The target was a toprim domain-containing protein from the Rhizobium/Agrobacterium group.

Target sequence: MLFRFGAIDALRLCVTEAAIDAMSLAAFEGLREGSLYLSTGGGWSPNTEAAIRRRAVRLGTQLVAATDANIQGETFASRLRDIADEAGCDWLRLTPPADDWNDALRAREAEKKQRENVGRRGLPHARRSRQG

Starting nanobody, numbered sequentially along the chain: QVQLVESGGGLVQAGGSLRLSCGASGTTSGINNMGWYRQASGKQRELVASINIRGITRYADSVKGRFTISRDNAKNTVYLQMNSLKPEDTAVYYCKALVARGYISGEYWGQGTQVTVSS

All the structures and binding effects described here were predicted by computer, and none was measured in a laboratory.

The first trial made the mutation L98I in the binder's CDR3, and it came out far behind in the prediction. Leu98 had rested against Gln62, Asp90 and Leu92, all on strands of the target. With isoleucine, the binder could not be placed reliably. Isoleucine branches closer to the backbone, which may have fitted poorly in this setting. The starting design remained the template.

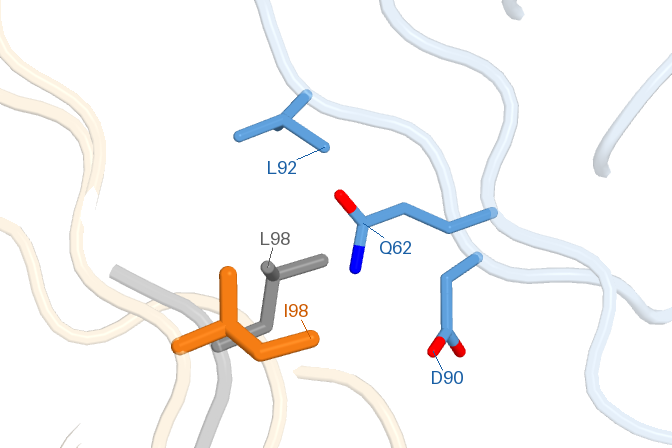
L98I beside target Gln62, Asp90 and Leu92, with the old side chain in gray, the new one in orange and target residues in blue. In every panel, a dashed line is a polar contact in that particular model; the text follows the consensus of the predictions, so the two can differ.

Trial 2 introduced I56K in CDR2 and was predicted to bind much more weakly. Ile56 had lain against Asp85, on a target helix. A lysine might seem a natural partner for that acid, but the variant had no dependable binding position. Having an opposite charge nearby was evidently not enough, and the mutation was dropped.

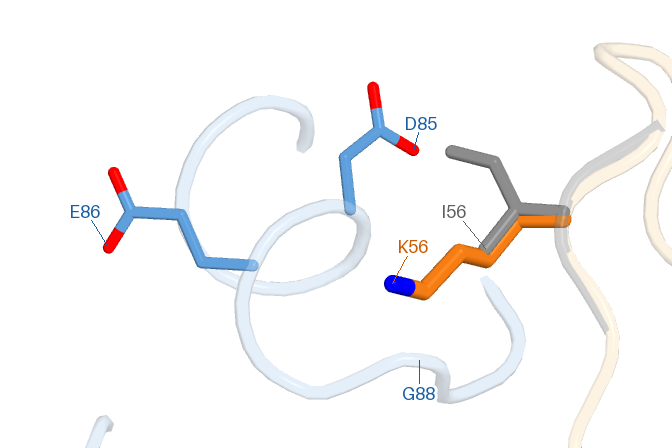
I56K laid onto the template's pose, near target Asp85, Glu86 and Gly88.

In trial 3, G102Y in CDR3 scored far below the template. Gly102 had formed a hydrogen bond from its backbone to that of target Thr95, and the tyrosine variant gave no trustworthy complex. Glycine allows turns and close approaches that larger residues resist, so tyrosine may have crowded the contact or reshaped the loop.

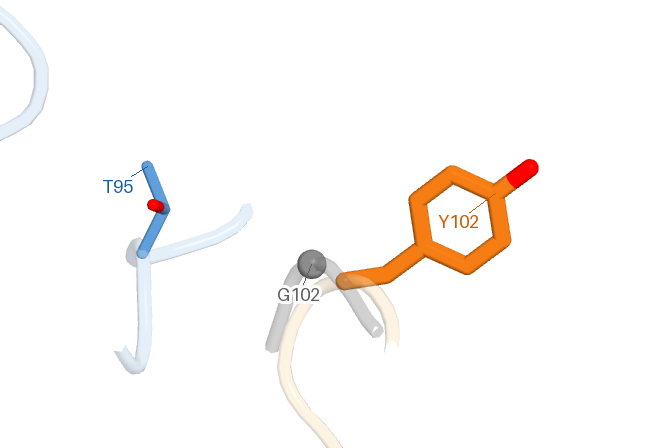
G102Y beside target Thr95.

Trial 4 tested R58Y in CDR2, and the predicted effect was strongly negative. The binder's Arg58 had hydrogen-bonded to the backbone of target Ala56, Val57, Arg58 and Ala87, while leaning on target Leu59 and Gly88. Arginine's tip can donate hydrogen bonds in several directions, which suits the exposed carbonyls where helices give way to loops. Tyrosine cannot offer such an array, a likely reason why its placement was uncertain. The template kept its arginine.

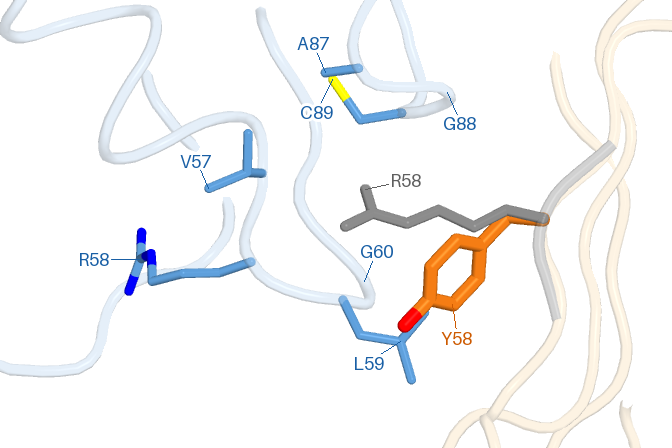
R58Y laid onto the template's pose, among target Val57, Arg58, Leu59, Ala87 and Gly88.

Trial 5 combined N32D in CDR1 with V99I and I104D in CDR3, and it was predicted to bind much more tightly. The binder's Asn32 had hydrogen-bonded to the backbone of target Trp91. Aspartate instead formed a salt bridge with target Arg81, though it also sat near the like-charged Asp85. Ile99 brushed target Leu92, where valine had made no lasting contact, and Asp104 gave up isoleucine's faint touch on target Leu94.

The binder also shifted on the target. Its Ala100 now rested on Trp91 and made a backbone-to-backbone hydrogen bond with Arg93, and its Arg101 formed a salt bridge with Glu74. Binder Arg54 moved away from target Arg81, presumably easing repulsion, while Ile56 lost contact with Asp85. Better charge pairing was a plausible explanation, but no single mutation could take the credit. All three were carried into the new template.

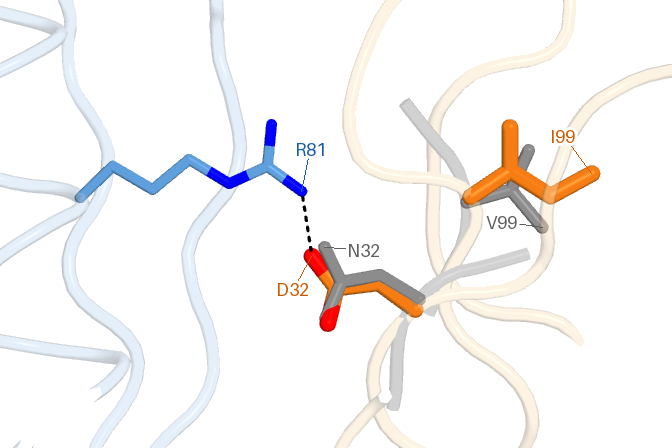
N32D and V99I, with the old binder laid onto the new pose and target Arg81 drawn.

Trial 6 brought together R54V and R58F in CDR2 and G106P in CDR3, and it fell far behind in the prediction. Binder Arg54 had lain against target Asp85, Arg58 had bonded to the backbone of Val57 and Ala87, and Gly106 had grazed Leu92. The variant yielded no convincing complex. Phenylalanine's side chain cannot donate those hydrogen bonds, but the lost charge at 54 or a stiffening proline could also have contributed. None was kept.

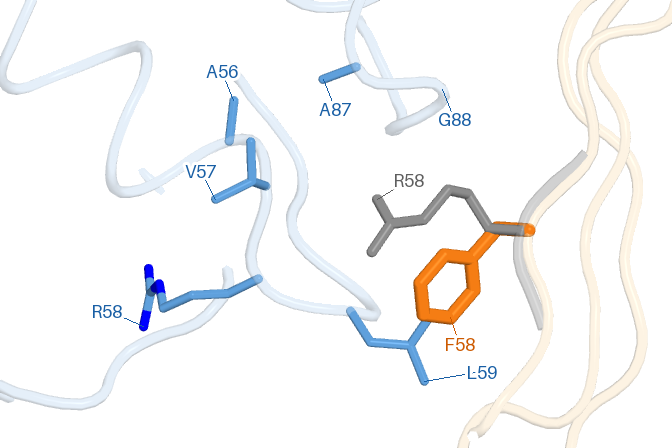
R58F laid onto the template's pose, near target Val57, Leu59, Ala87 and Gly88.

Trial 7 returned to L98I, now on the updated template, and it scored clearly above that design. In the shifted pose, Leu98 had been resting only on target Asp90. Isoleucine reached both Asp90 and Leu92, and binder Arg101 settled against Trp91. The mutation that had fared so badly in trial 1 thus seemed to suit the new arrangement, showing how much the worth of a side chain can depend on its surroundings. This variant became the template.

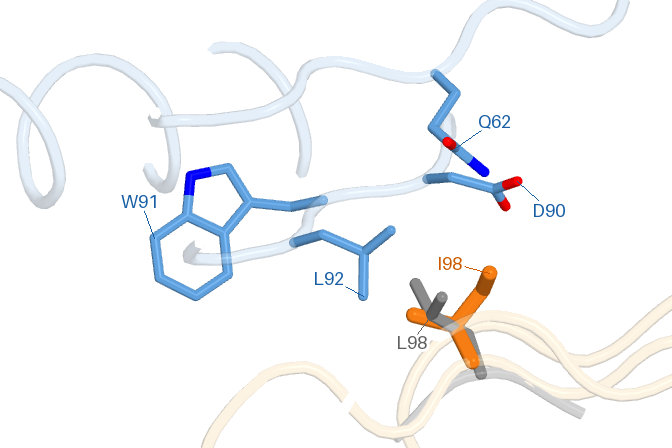
L98I beside target Gln62, Asp90, Trp91 and Leu92.

The mutations in trial 8 were R58K, K96H and R101H, which together were predicted to diminish binding sharply. Besides Arg58 and its backbone hydrogen bonds, they replaced the binder's Lys96, which had a salt bridge with target Asp90, and Arg101, which had one with Glu74. No reliable pose emerged. Histidine is shorter and mostly uncharged, and lysine lacks arginine's broad tip, so any of these discarded changes could have been responsible.

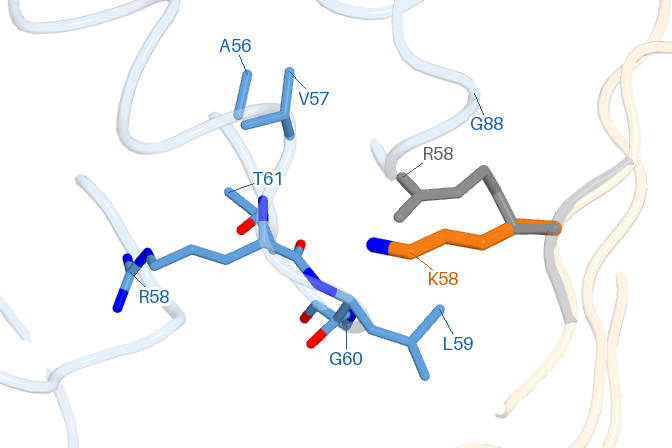
R58K laid onto the template's pose, near target Val57, Arg58, Leu59 and Gly88.

For trial 9, with E107T in CDR3, the predicted effect was heavily negative. Glu107 had hydrogen-bonded to target Gln62, despite lying near the negative Asp90. Threonine removed that like charge, yet the binder's position became uncertain. The shorter side chain probably could not reach Gln62, and glutamate stayed in the template.

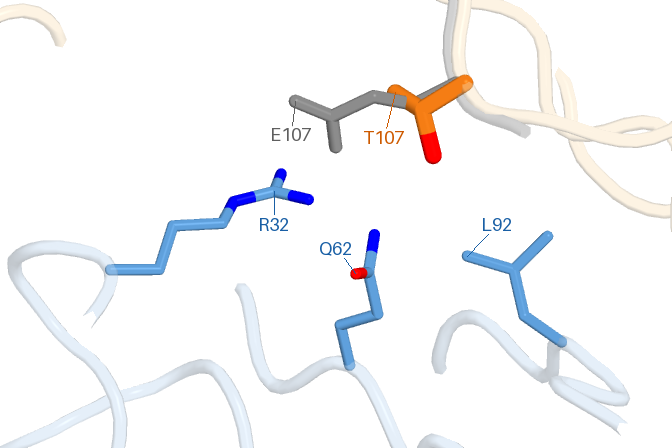
E107T laid onto the template's pose, near target Arg32, Gln62 and Leu92.

Trial 10 changed CDR3 with A100M, R101Y and E107Q, and it scored far below the template. Ala100 had sat close against target Trp91 and the backbone of Arg93, Arg101 had paired with Glu74, and Glu107 had bonded to Gln62. With no credible pose for the variant, the cause stayed open. Methionine may have been too bulky and tyrosine lacked the charge for a salt bridge, while glutamine could in principle still have bonded to Gln62. All three were set aside.

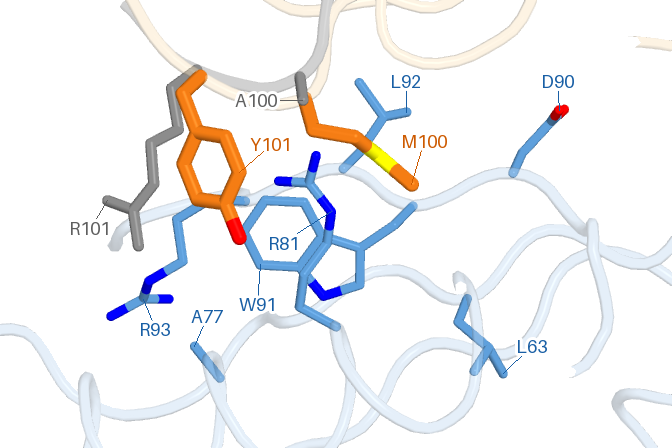
A100M and R101Y laid onto the template's pose, near target Arg81, Trp91, Leu92 and Arg93.

Trial 11 joined T28I and D32S in CDR1 to R101E, and it came out plainly behind in the prediction. Binder residue 28 made no lasting contact before or after. Ser32 lost aspartate's salt bridge with target Arg81, but Glu101 took over that partner and stayed against Trp91, giving up the bridge to Glu74. Binder Asn33 gained a hydrogen bond to the backbone of target Cys89. The exchange apparently did not make up for leaving Glu74 unpaired, although the mutations were not tested separately. The template was unchanged.

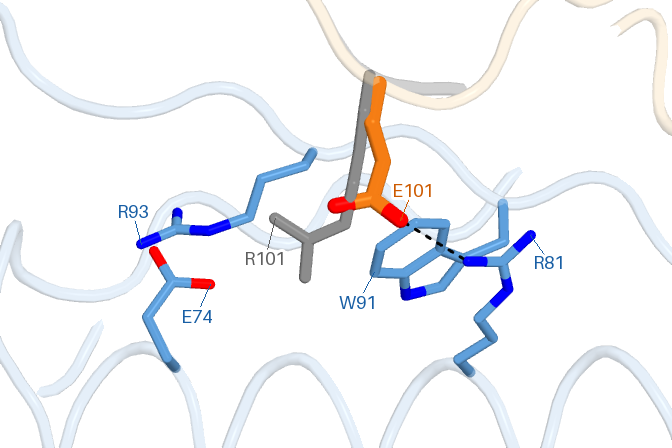
R101E among target Glu74, Arg81, Trp91 and Arg93.

In trial 12, I98S was predicted to bind far more weakly and was not kept. Serine made a hydrogen bond to target Asp90, but gave up isoleucine's packing against Asp90 and Leu92. Elsewhere, binder Asp32 lost its salt bridge with Arg81, Asn33 its hydrogen bond to Asp90, and Arg54 its salt bridge with Asp85. This suggested that a well-fitted nonpolar side chain at 98 helped hold the surrounding polar contacts in place.

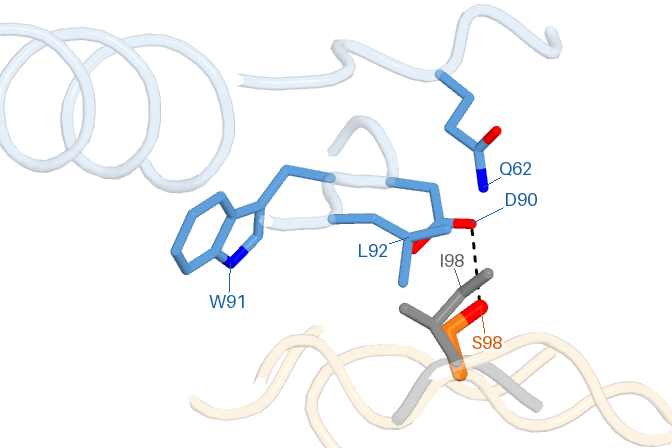
I98S beside target Gln62, Asp90, Trp91 and Leu92.

Trial 13 combined R58L, I98V and R101Y, with a large negative predicted effect. The binder lost the side chains that had bonded to the target backbone at Val57 and Ala87 and paired with Glu74, and the one touching Leu92 was shortened. The complex could not be modelled with confidence, so the result said little about valine itself. The template stood.

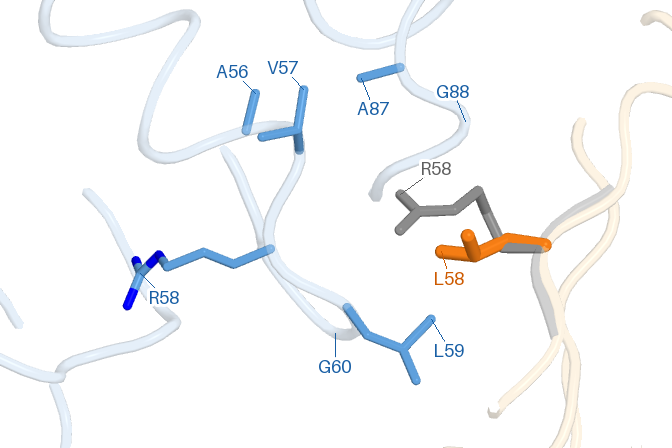
R58L laid onto the template's pose, near target Val57, Leu59, Ala87 and Gly88.

Trial 14 placed S105L in CDR3 and landed far behind in the prediction. Ser105 had only skimmed target Arg93, and leucine found no steady partner. The binder shifted, and its Arg101 came away from target Trp91. These contacts did not fully explain so large a loss, though the bigger residue may have altered the loop's shape. Serine was retained.

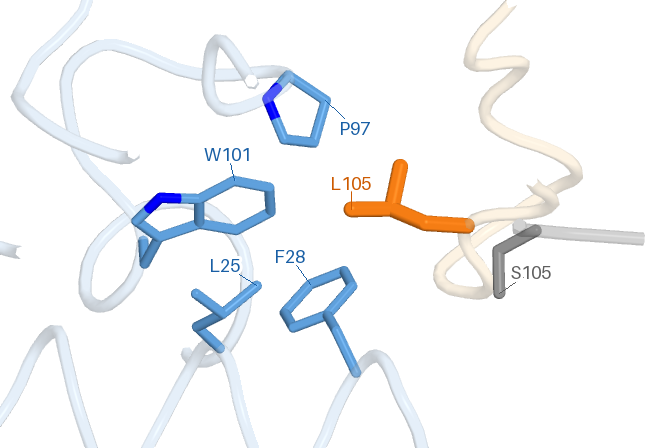
S105L with the old binder laid onto the new pose, showing target Leu25, Phe28, Pro97 and Trp101.

In trial 15, D32G, Y59G and I99E were predicted to diminish binding greatly. Binder Asp32 had paired with target Arg81, while Tyr59 in CDR2 had only brushed target Leu59, and Ile99 target Leu92. The variant had no well-defined placement. The lost salt bridge, the flexibility of the glycines and a new charge beside a nonpolar residue were all possible causes, and none of the mutations went forward.

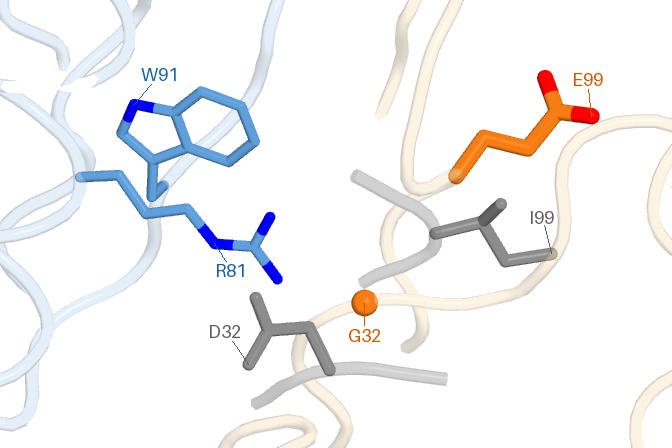
D32G and I99E near target Arg81 and Trp91.

Trial 16 made R58A alone, and it scored far below the template. Alanine kept only a faint touch on target Leu59 and Gly88, and the hydrogen bonds to Val57 and Ala87 disappeared. With both a small residue and, earlier, an aromatic one faring badly on their own, the position appeared to need arginine's reach and hydrogen bonding together.

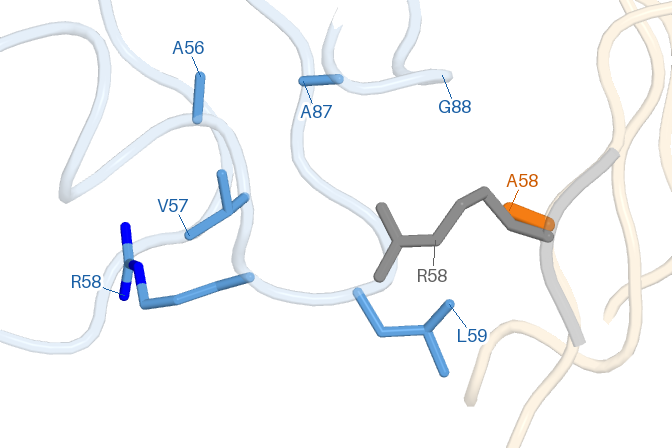
R58A near target Val57, Arg58, Leu59, Ala87 and Gly88.

Trial 17 tested Y59L, which came out about level in the prediction. Like tyrosine, leucine only grazed the target's Leu59. Binder Asn52 gained a hydrogen bond to Asp85 and Ile56 packed against it, while Arg54 drew near the like-charged Arg81. These changes may have offset one another, and the template kept its tyrosine.

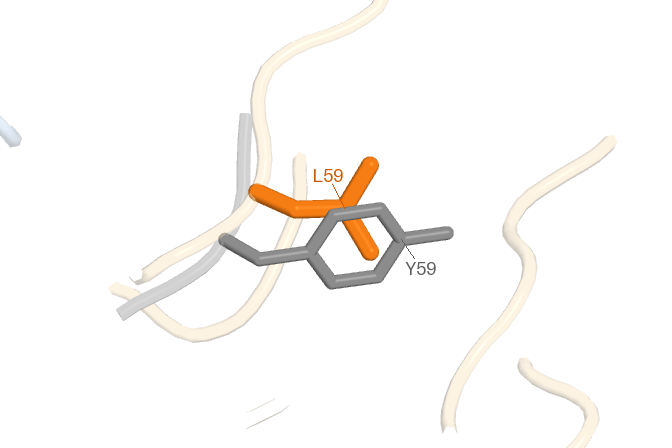
Y59L, with no target residue close enough to be drawn.

The best design was therefore the one from trial 7, carrying N32D, L98I, V99I and I104D. It had a confidently modelled interface and was predicted to bind much more tightly than the starting nanobody.

Final sequence: QVQLVESGGGLVQAGGSLRLSCGASGTTSGIDNMGWYRQASGKQRELVASINIRGITRYADSVKGRFTISRDNAKNTVYLQMNSLKPEDTAVYYCKAIIARGYDSGEYWGQGTQVTVSS

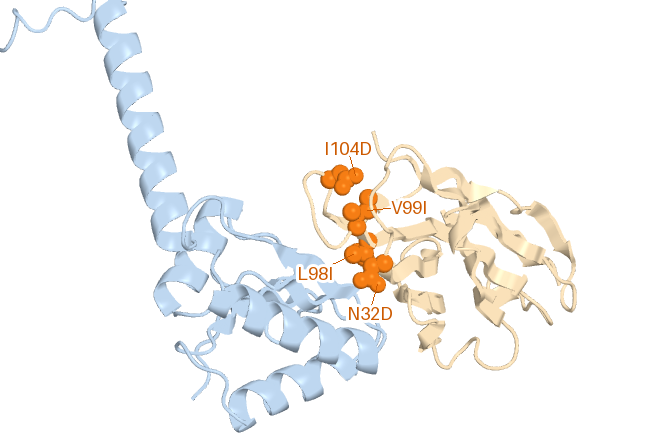
The whole final complex, with the target in pale blue, the binder in pale orange and the side chains that differ from the start as orange spheres.

Taken together, the predictions favored a binder that fitted closely along the target strand from Asp90 to Arg93, with polar anchors around it. Single mutations gave the firmest evidence: arginine at binder position 58 for the target backbone at Val57 and Ala87, glutamate at 107 for Gln62, and, in the shifted pose, isoleucine at 98 for Asp90 and Leu92. The favored design also set a small Ala100 against Trp91 and matched the target's charges, with Asp32 facing Arg81, Arg54 facing Asp85, Lys96 facing Asp90 and Arg101 facing Glu74, though these were only changed in combination.

The predictions argued against replacing Arg58, shortening the side chain at 107 or trading the packing at 98 for a small polar residue. They also disfavored bulk at 102 and 105 and lysine at 56 in the templates tested, while position 59 tolerated leucine. Above all, a side chain's predicted value depended on the pose it sat in, so a mutation rejected on one template could be worth trying again once the binder had moved.